# Fitting an antibody to a mycobacteriophage gene 61 protein

How can one binder cover greasy side chains while satisfying the charges beside them? This site on the gene 61 protein of a Mycobacterium phage mixes tryptophan, methionine and phenylalanine with acidic and basic residues that are costly to strip of water.

Target sequence: MRRVLITGSRVWKDRTTVWDALADELHRSPYGLVVVHGGARGADDIADRWAWGMRQEGFNVTPELHRADWEWHGKKAGVLRNIEMVRAGADVCLAFPLGRSVGTRHCMREAQKAGIPVINFGDKP

Starting antibody Fv: VH: QVQLVQSGAEVKKPGASVKVSCKAFGYTFKIYAFHWVRQAPGQGLEWVGWIGVKRGRTNYAQKFQGRVTMTRDTSISTAYMELSRLRSDDTAVYYCARGQLFRFYLNIWGQGTMVTVSS VL: DIQMTQSPSSVSASVGDRVTIACRASESISDSLNWYQQRPGKAPQLLIYAAFKLQSGVPSRFSGSGSGTDFTLTINSLQPEDFATYYCQQGLRGQATFGGGTKLEIK

In silico complex, binder last:
């Protein structure tokens, strides 16, 4: 199963860009797709809804949710969740940053360090 | 490059049926929906319906319910539209077009198939 | 079913003009509004999708705007090849409903 890591702005609203990118990855995957995301608003939520919609249509698509534990880790929760997602492994990272998007760009850097190709659909650094 | 190539023009009598085909080239067939859109001479575009490639799920415009059947054959990357009990006002160019499964922007269109219904 | 109302039904303009075409949905469709150009005797071609995104190969003189129920296609500095019929289309709720079209003619 091809694993796709999603990272992006919590204010990302452009559903079409996220869904087209995911459809292209599913097209490349003969055995199905795992959509790895952090469960945030914005890009994560858009990707999650796409994954469930594709499952409803009979495609082998599985959302894999990695929640940040804000209660336990406080301000570090987002960073630790990003590290966890990258350690879980992915074949590609699809990134949807807007403006500074510190958390998103952190996840992109972690993916790059792990040898995961990153495709940036959002604002350039 | 992705192309949609449709079957040739048809001339039919009232009461007959027509089946138009749409073959997809240069791309995998399996994650898209195919739409059928018709245009009577001098008129606007009229959506007929769509078929999802994976499950073959269909949705037809209310106007065509009971007269249209959409099918696909994934082994040859081909979608079909059959319209029965034809009348003269079914005379139109019938287009197939490809869209994403949940967002129906139609970015690839076939060349169109003229269907003429006359006595 | 969502109804799409397009205005004007036709417009006459000259090369170099700026033209605006409106499209209204009977209920909110968010940004799920697409624009097509159809030249005489040809299949429609996607021009703009998701209200404002230009399809690959579409000149920057075309732009789209709007959200919810009210949408606009704008053509800046009309060129001879832009004289065609334009359709809006909603792509939400499992349907692909078209507006009535706007014919853009040479003055």
């Amino acid at each position: 199963m091809r694993r796709v890591l999603i990272t992006g702005s919590r204010v990302w609203k452009d559903r079409t860009t996220v869904w087209d990118a995911l459809a292209d990855e599913l097209h490349r995957s003969p055995y199905g797709l795992v959509v790895v995301h952090g469960g945030a608003r914005g890009a994560d939520d858009i990707a999650d809804r796409w994954a469930w919609g594709m499952r409803q249509e009979g495609f082998n698509v599985t959302p894999e949710l990695h929640r940040a534990d804000w209660e336990w880790h406080g301000k570090k929760a987002g960073v630790l969740r990003n590290i966890e997602m990258v350690r879980a492994g992915a074949d590609v990272c699809l990134a949807f940053p807007l403006g500074r998007s510190v958390g998103t760009r952190h996840c992109m850097r972690e993916a790059q360090k792990a040898g995961i190709p990153v495709i940036n659909f959002g604002d350039k650094p | 490059q992705v192309q949609l190539v449709q079957s040739g023009a048809e001339v039919k009598k009232p009461g007959a049926s027509v089946k138009v085909s749409c073959k997809a080239f240069g791309y995998t067939f399996k994650i898209y929906a195919f739409h059928w859109v018709r245009q009577a001479p001098g008129q606007g575009l009229e959506w007929v319906g769509w078929i999802g490639v994976k499950r073959g799920r269909t949705n037809y415009a209310q106007k065509f319910q009971g007269r249209v059947t959409m099918t696909r054959d994934t082994s040859i990357s081909t979608a079909y539209m059959e319209l029965s009990r034809l009348r003269s006002d079914d005379t139109a160019v019938y287009y197939c077009a490809r869209g994403q499964l949940f967002r129906f922007y139609l970015n690839i269109w076939g060349q169109g198939t003229m269907v003429t219904v006359s006595s | 079913d969502i109804q799409m109302t397009q205005s004007p039904s036709s417009v006459s303009a000259s090369v170099g003009d700026r033209v605006t075409i409106a499209c209204r949905a009977s209920e909110s469709i968010s940004d799920s509004l697409n624009w097509y150009q159809q030249r005489p005797g040809k299949a429609p071609q996607l021009l703009i999708y998701a209200a404002f995104k230009l399809q690959s190969g579409v000149p920057s003189r075309f732009s789209g705007s709007g959200s919810g129920t009210d949408f606009t296609l704008t053509i800046n500095s009309l060129q001879p090849e832009d004289f065609a019929t334009y359709y809006c289309q909603q792509g939400l709720r499992g349907q692909a409903t078209f507006g009535g079209g706007t014919k853009l003619e040479i003055k």

Every structure and outcome here is a computed prediction about the interface, with no experiment behind it. H: and L: mark the antibody's heavy and light chains, and unprefixed residues belong to the target. Numbering runs sequentially along each chain. Each trial modifies the working design, the best so far, and only improvements carry forward.

## The charged helix face and its neighbours

Problem 1. H:Arg55 hydrogen-bonds to the Gln56 backbone and touches Glu57 and Gly58, H:Gln100 grazes Asp20 and Ala23, and L:Ser32 brushes Arg15. What does H:R55K + H:Q100R + L:S32D do?

Solution. Predicted binding is essentially unchanged. H:Lys55 keeps the old contacts, H:Arg100 forms salt bridges with Asp20 and Asp24, and L:Asp32 finds no lasting partner. New ion pairs do not guarantee a gain.

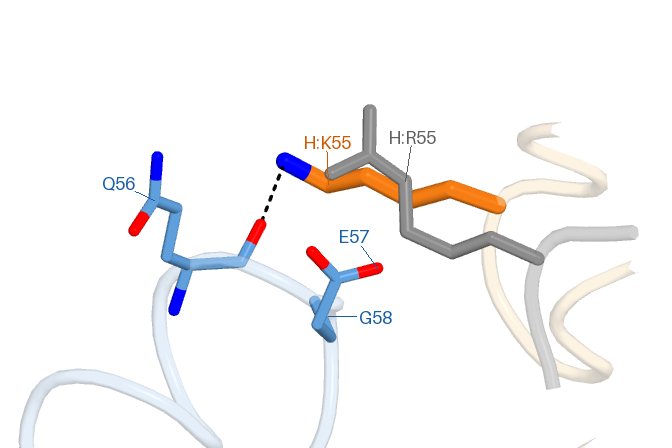
H:R55K beside Gln56, Glu57 and Gly58, with the old side chain gray, the new one orange and target residues blue. In every panel, a dashed line is a polar contact in that particular model; only those that persist from model to model count as bonds in the text.

Problem 2. H:Tyr32 has no stable contact, H:Arg57 pairs with Glu57, and H:Tyr105 hydrogen-bonds to Asp20. How does H:Y32H + H:R57Q + H:Y105R fare?

Solution. Predicted binding is sharply reduced, and the antibody cannot be placed reliably. Disrupting the bonds to Glu57 or Asp20 may be responsible.

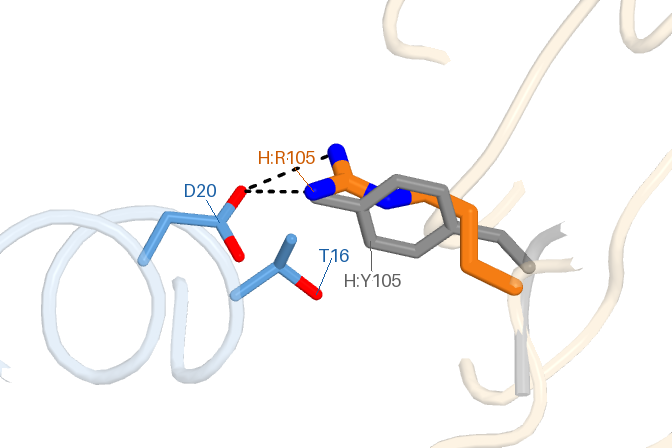
H:Y105R near Thr16 and Asp20.

Problem 3. H:Ile31 rests against Leu26, His27 and Phe59, H:Gln100 skims Asp20 and Ala23, and L:Ser30 lacks a partner. What follows from H:I31A + H:Q100R + L:S30D?

Solution. Predicted binding is improved, and this becomes the working design. H:Ala31 retains only Phe59, H:Arg100 bridges Asp20 and Asp24, and L:Asp30 pairs with Arg15. Matching charges probably helps, though H:Arg100 also appears in trial 1 without a gain.

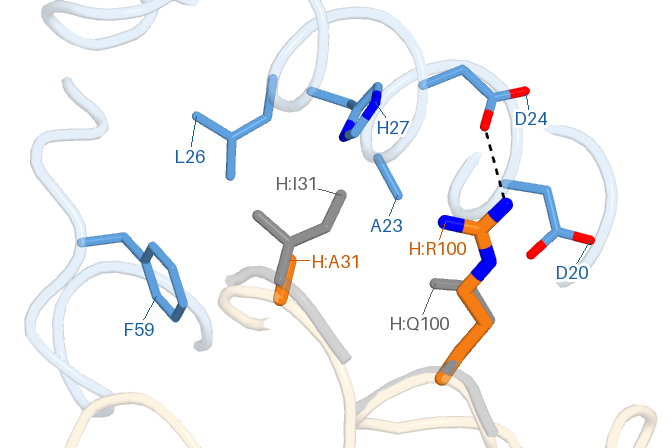
H:I31A + H:Q100R among Asp20, Ala23, Asp24, Leu26, His27 and Phe59.

Problem 4. H:Ala31 touches Phe59, L:Asp30 pairs with Arg15, and L:Ala50 lies against Thr16. What about H:A31V + L:D30R + L:A50Q?

Solution. The set is expected to reduce affinity greatly, and no dependable pose emerges. L:Arg30 may repel Arg15, or L:Gln50 may crowd Thr16. Valine's size is a weaker suspect, since isoleucine fits there in the starting design.

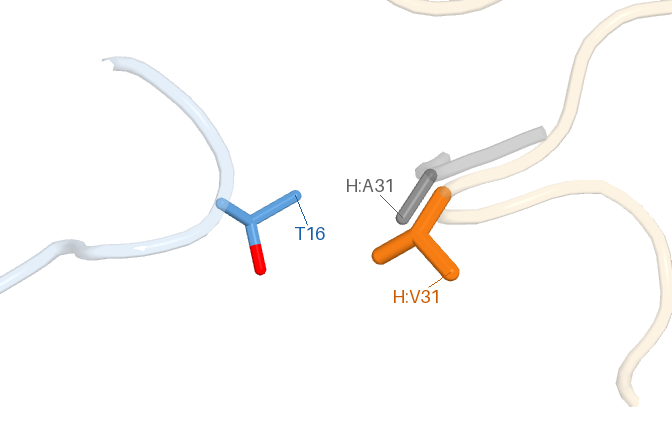
H:A31V with Thr16, the old binder superimposed on the new pose.

Problem 5. L:Asp31 sits near the similarly charged Asp14, while L:Gln55 has no regular partner. Does L:D31Y + L:Q55H matter?

Solution. Predicted binding is about the same. The antibody docks differently, with L:Tyr31 against Pro30 and its backbone hydrogen-bonded to that of Arg28. The shift obscures any effect of removing the repulsion.

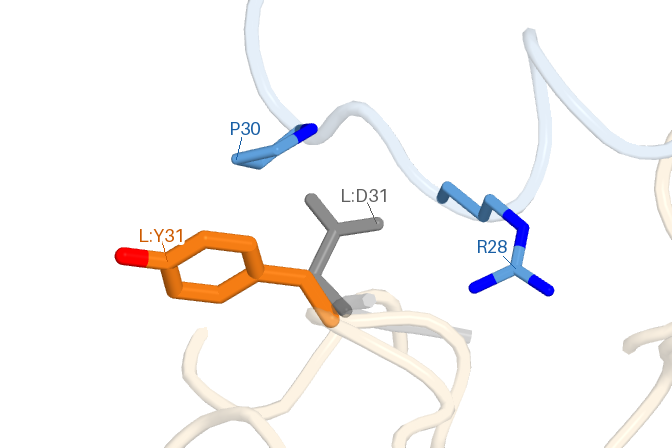
L:D31Y near Arg28 and Pro30, the old binder superimposed on the new pose.

## The hydrophobic surface from Phe59 to Trp19

Problem 6. H:Ala31 touches Phe59, H:Arg55 lies along Gln56 to Gly58, and H:Phe102 nestles among Trp19, Trp50, Gly53, Met54 and Glu57. What comes of H:A31I + H:R55K + H:F102L?

Solution. This trial leaves predicted binding roughly unchanged. H:Ile31 adds His27, H:Lys55 mimics arginine, and H:Leu102 keeps every partner except Glu57. The tryptophan patch apparently does not require an aromatic ring.

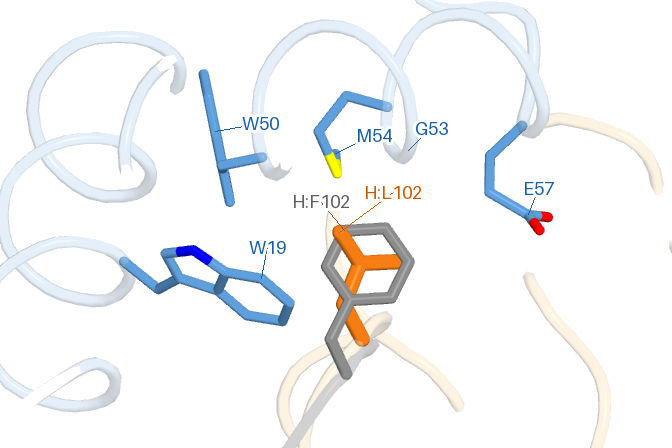
H:F102L among Trp19, Trp50, Gly53, Met54 and Glu57.

Problem 7. H:Lys30 only grazes Phe59, and L:Ile29 makes no sustained contact. How does H:K30L + L:I29V compare?

Solution. The pair is expected to enhance affinity and is kept. H:Leu30 settles against Phe59, while H:Tyr27 gains packing against His27, and H:Phe29 against Leu26 and His27. A snugger nonpolar fit is plausible, although L:Val29, still without a partner, could act indirectly.

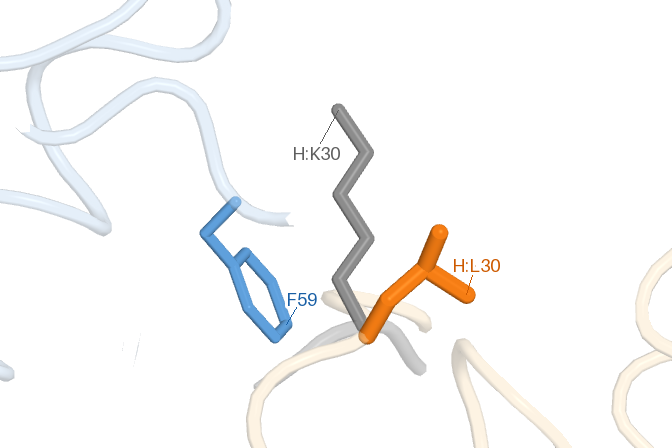
H:K30L beside Phe59.

Problem 8. H:Tyr27 hydrogen-bonds to His27, H:Phe29 covers Leu26 and His27, and H:Leu30 meets Phe59. What happens with H:Y27L + H:F29M + H:L30W?

Solution. Predicted binding hardly moves. H:Leu27 and H:Trp30 make only glancing contact, but H:Met29 preserves the packing and adds a hydrogen bond from its backbone to His27, perhaps compensating.

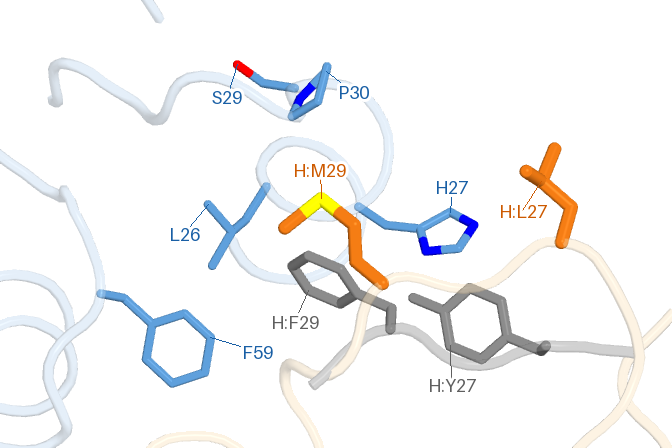
H:Y27L + H:F29M near Leu26, His27, Ser29, Pro30 and Phe59.

Problem 9. H:Ala31 leans on Phe59, and H:Phe34 does not engage the target. What does H:A31I + H:F34Y bring?

Solution. Expected affinity is about unchanged. H:Ile31 still meets Phe59, and H:Tyr34 remains unengaged. H:Thr28 takes up His27 as H:Tyr27 and H:Phe29 lose their packing, seemingly an even trade.

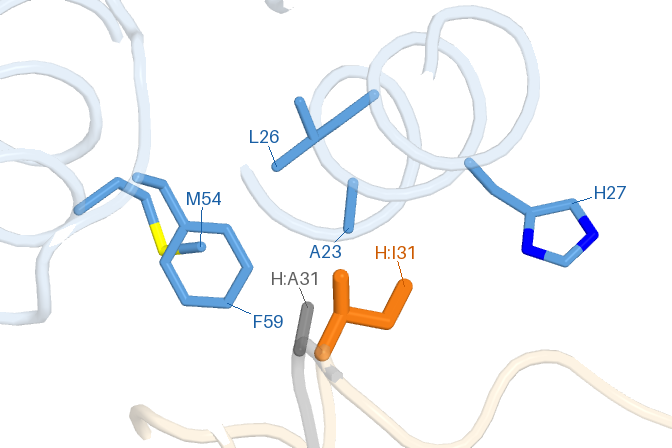
H:A31I among Ala23, Leu26, His27, Met54 and Phe59.

Problem 10. H:Phe102 occupies the tryptophan patch. H:Arg103 hydrogen-bonds to Thr16 and lies on Trp19, close to the positive Arg15. What is the effect of H:F102L + H:R103S?

Solution. Predicted binding is improved, and both substitutions carry forward. H:Leu102 holds the patch, H:Ser103 just brushes Trp19, and L:Ser32 gains a hydrogen bond to Arg15. Relief of charge repulsion is a reasonable inference, though neither substitution is tested alone.

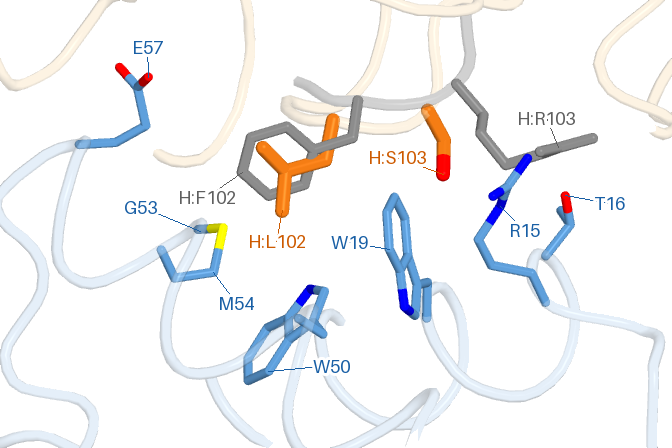
H:F102L + H:R103S near Arg15, Thr16, Trp19, Trp50 and Met54.

## The Arg15 and Glu57 flanks

Problem 11. L:Ser32 hydrogen-bonds to Arg15, which L:Leu92 scarcely reaches. Where does L:S32D + L:L92Y lead?

Solution. Predicted binding stays about level. L:Asp32 forms a salt bridge with Arg15, and L:Tyr92 finds no partner. Lost packing at H:Phe29 and H:Leu30 may offset the new bridge.

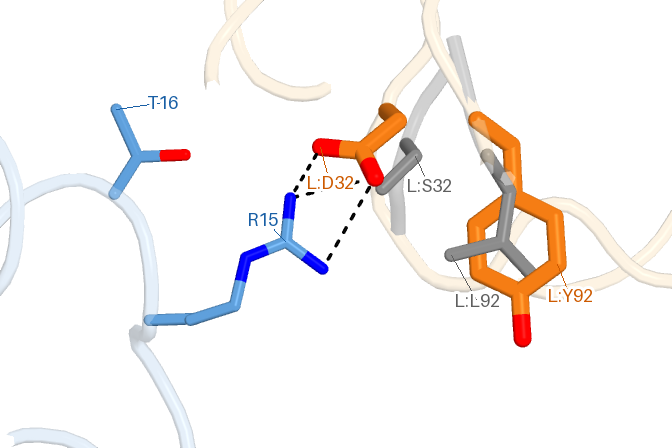
L:S32D + L:L92Y near Arg15 and Thr16.

Problem 12. H:Arg57 pairs with Glu57, H:Leu101 sits against Met54, Glu57 and Phe59, and H:Ser103 skims Trp19. How does H:R57Y + H:L101K + H:S103R turn out?

Solution. Predicted binding is greatly reduced, with no trustworthy pose. Lysine puts a charge among nonpolar neighbours, and arginine may revive the repulsion with Arg15, but the causes cannot be separated.

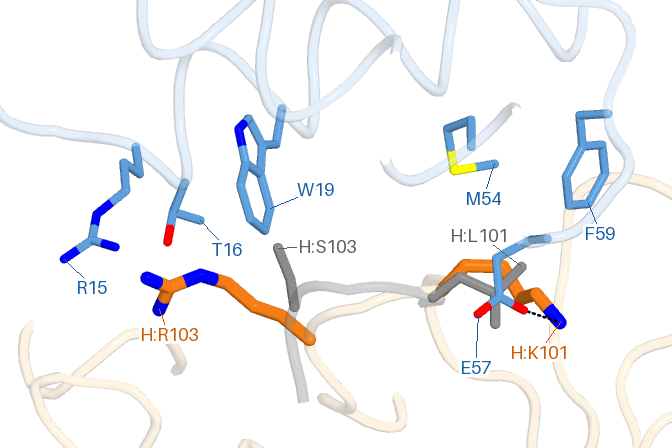
H:L101K + H:S103R with Arg15, Trp19, Met54, Glu57 and Phe59.

Problem 13. H:Phe29 contacts Leu26 and His27, while H:Arg55 bonds to the Gln56 backbone and touches Glu57. What about H:F29Q + H:R55N?

Solution. Little changes in predicted binding. H:Gln29 keeps His27, H:Asn55 bonds to the Glu57 backbone instead, and L:Asp30 loses its salt bridge. Both substituted positions seem tolerant.

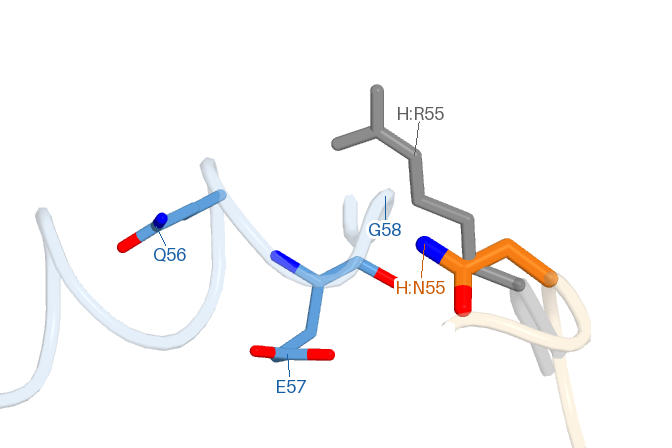
H:R55N beside Gln56, Glu57 and Gly58.

Problem 14. H:Leu30 presses against Phe59, and H:Ser103 lightly touches Trp19. What results from H:L30M + H:S103E?

Solution. The pair is expected to reduce affinity. Yet H:Glu103 pairs with Arg15, hydrogen-bonds to Thr16 and contacts Trp19. Meanwhile H:Met30 nearly leaves Phe59, and H:Arg100 loses its bond to the Asp20 backbone. Those losses, or the cost of desolvating glutamate, may outweigh the gains.

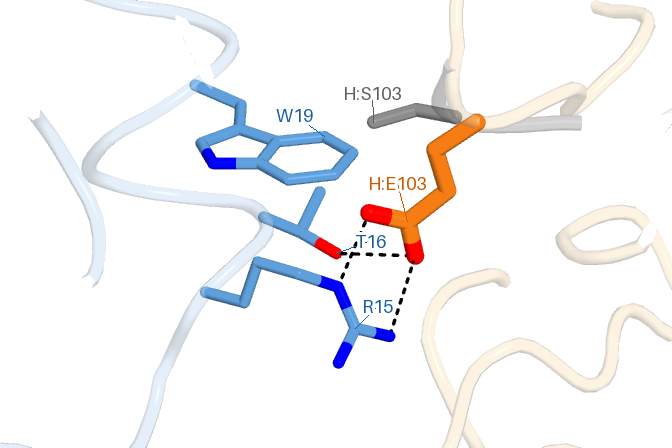
H:S103E among Arg15, Thr16 and Trp19.

Problem 15. H:Arg55 meets Glu57 and the Gln56 backbone, H:Gly99 has no firm contact, and L:Ser32 hydrogen-bonds to Arg15. How does H:R55K + H:G99A + L:S32D fare?

Solution. Predicted binding is improved, giving a new working design. H:Lys55 preserves the contacts, and L:Asp32 takes over the Arg15 salt bridge from L:Asp30. Both substitutions also occur in neutral trials, so contacts do not fully explain the gain. H:Ala99, itself without a partner, might stiffen its loop.

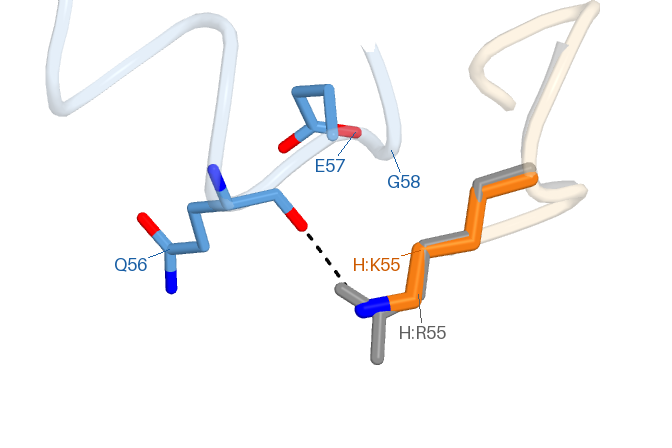
H:R55K alongside Gln56, Glu57 and Gly58.

Problem 16. H:Lys54 lies over Gly58 and Phe59, and H:Arg57 forms a salt bridge with Glu57. What does H:K54N + H:R57N do?

Solution. Predicted binding is effectively unchanged. H:Asn54 keeps Phe59 and bonds to the Glu57 backbone, while H:Asn57 also hydrogen-bonds to Glu57. Neutral donors appear sufficient here.

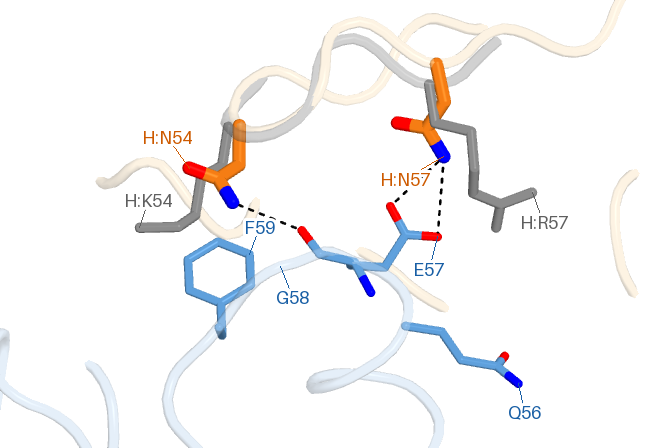
H:K54N + H:R57N near Gln56, Glu57, Gly58 and Phe59.

## The Asp14 loop and the central helices

Problem 17. H:Ser103 grazes Trp19, and L:Arg93 has no consistent partner. Does H:S103T + L:R93S make a difference?

Solution. Expected affinity remains much the same. H:Thr103 likewise only skims Trp19, and L:Ser93 stays unengaged, so the substitutions probably alter too little at the interface.

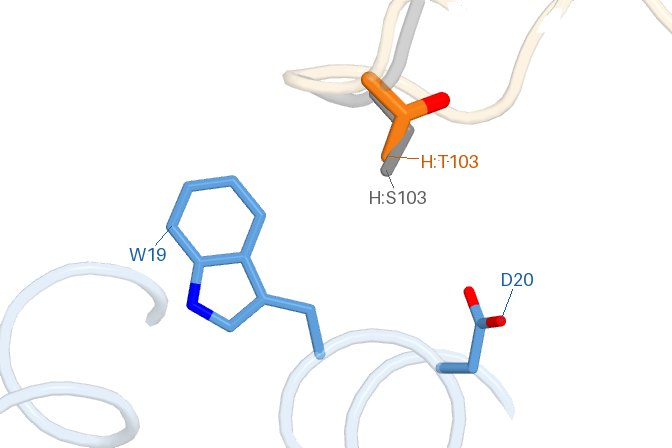
H:S103T near Trp19 and Asp20.

Problem 18. H:Leu101 contacts Met54, Glu57 and Phe59. L:Lys53 pairs with Asp14, touches Thr16 and hydrogen-bonds to Thr17. What follows from H:L101S + L:K53Q?

Solution. Predicted binding is severely reduced, and the placement becomes uncertain. Serine offers little nonpolar surface and glutamine cannot form a salt bridge, so either could be responsible.

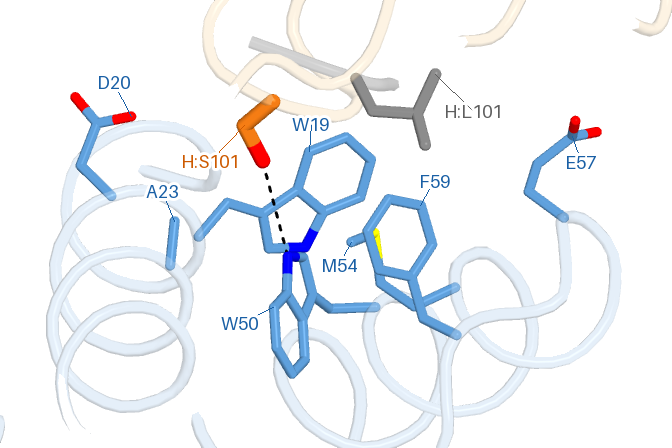
H:L101S with Trp19, Trp50, Met54, Glu57 and Phe59.

Problem 19. L:Asp31 now makes no persistent contact. What does L:D31Y do alone?

Solution. It is expected to enhance affinity and is retained. L:Tyr31 lies against Lys13 and Asp14, and contacts appear elsewhere, including H:Trp50 against Glu57. The ring probably covers surface that aspartate cannot. Its neutral showing in trial 5, with another substitution and a different pose, suggests that the benefit depends on context.

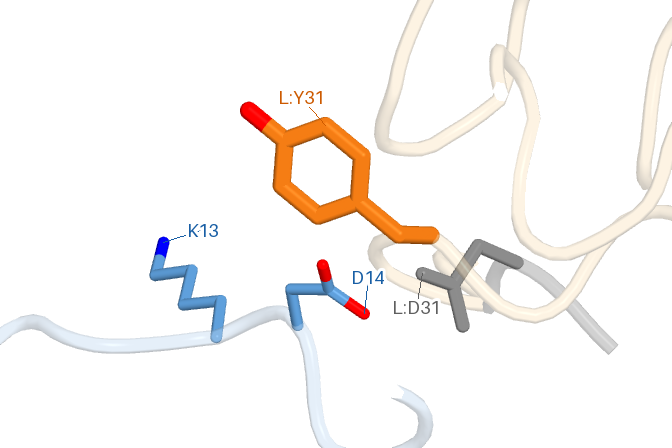
L:D31Y beside Lys13 and Asp14.

## The whole interface

Trial 19 yields the best design overall, with predicted binding greatly improved over the start and a confidently modelled interface. It carries H:K30L + H:I31A + H:R55K + H:G99A + H:Q100R + H:F102L + H:R103S + L:I29V + L:S30D + L:D31Y + L:S32D.

Final design: VH: QVQLVQSGAEVKKPGASVKVSCKAFGYTFLAYAFHWVRQAPGQGLEWVGWIGVKKGRTNYAQKFQGRVTMTRDTSISTAYMELSRLRSDDTAVYYCARARLLSFYLNIWGQGTMVTVSS VL: DIQMTQSPSSVSASVGDRVTIACRASESVDYDLNWYQQRPGKAPQLLIYAAFKLQSGVPSRFSGSGSGTDFTLTINSLQPEDFATYYCQQGLRGQATFGGGTKLEIK

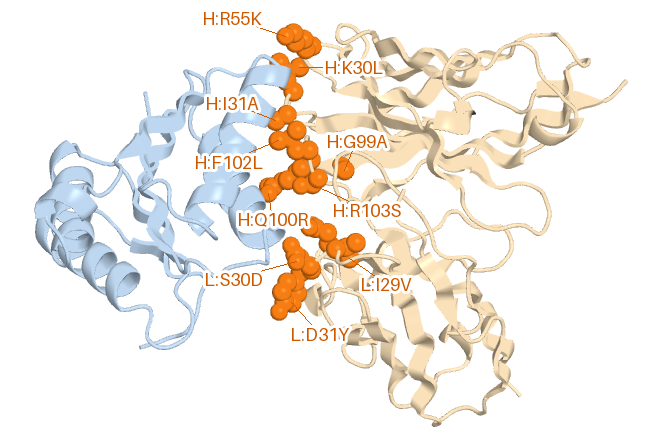
The final complex, with the target pale blue, the binder pale orange and side chains that differ from the start shown as orange spheres.

The predictions favor a nonpolar centre, with H:Leu101 against Met54 and Phe59, leucine or phenylalanine at H:102 against Trp19 and Trp50, and H:Leu30 beside Phe59. Around it they favor complementary charges: H:Arg100 for Asp20 and Asp24, L:Lys53 for Asp14, and an aspartate at L:30 or L:32 for Arg15. H:Tyr105 supplies a hydrogen bond to Asp20, and a small neutral residue suits H:103. L:Tyr31, covering Lys13 and Asp14, is the only gain traced to a single substitution. Along Gln56 to Gly58, neutral hydrogen-bond donors at H:54, H:55 and H:57 serve about as well as basic ones.

The predictions disfavor combinations that make H:101 polar or charged, bring arginine near Arg15, or replace H:Tyr105 or L:Lys53. They also caution against accepting a new salt bridge at the expense of existing packing.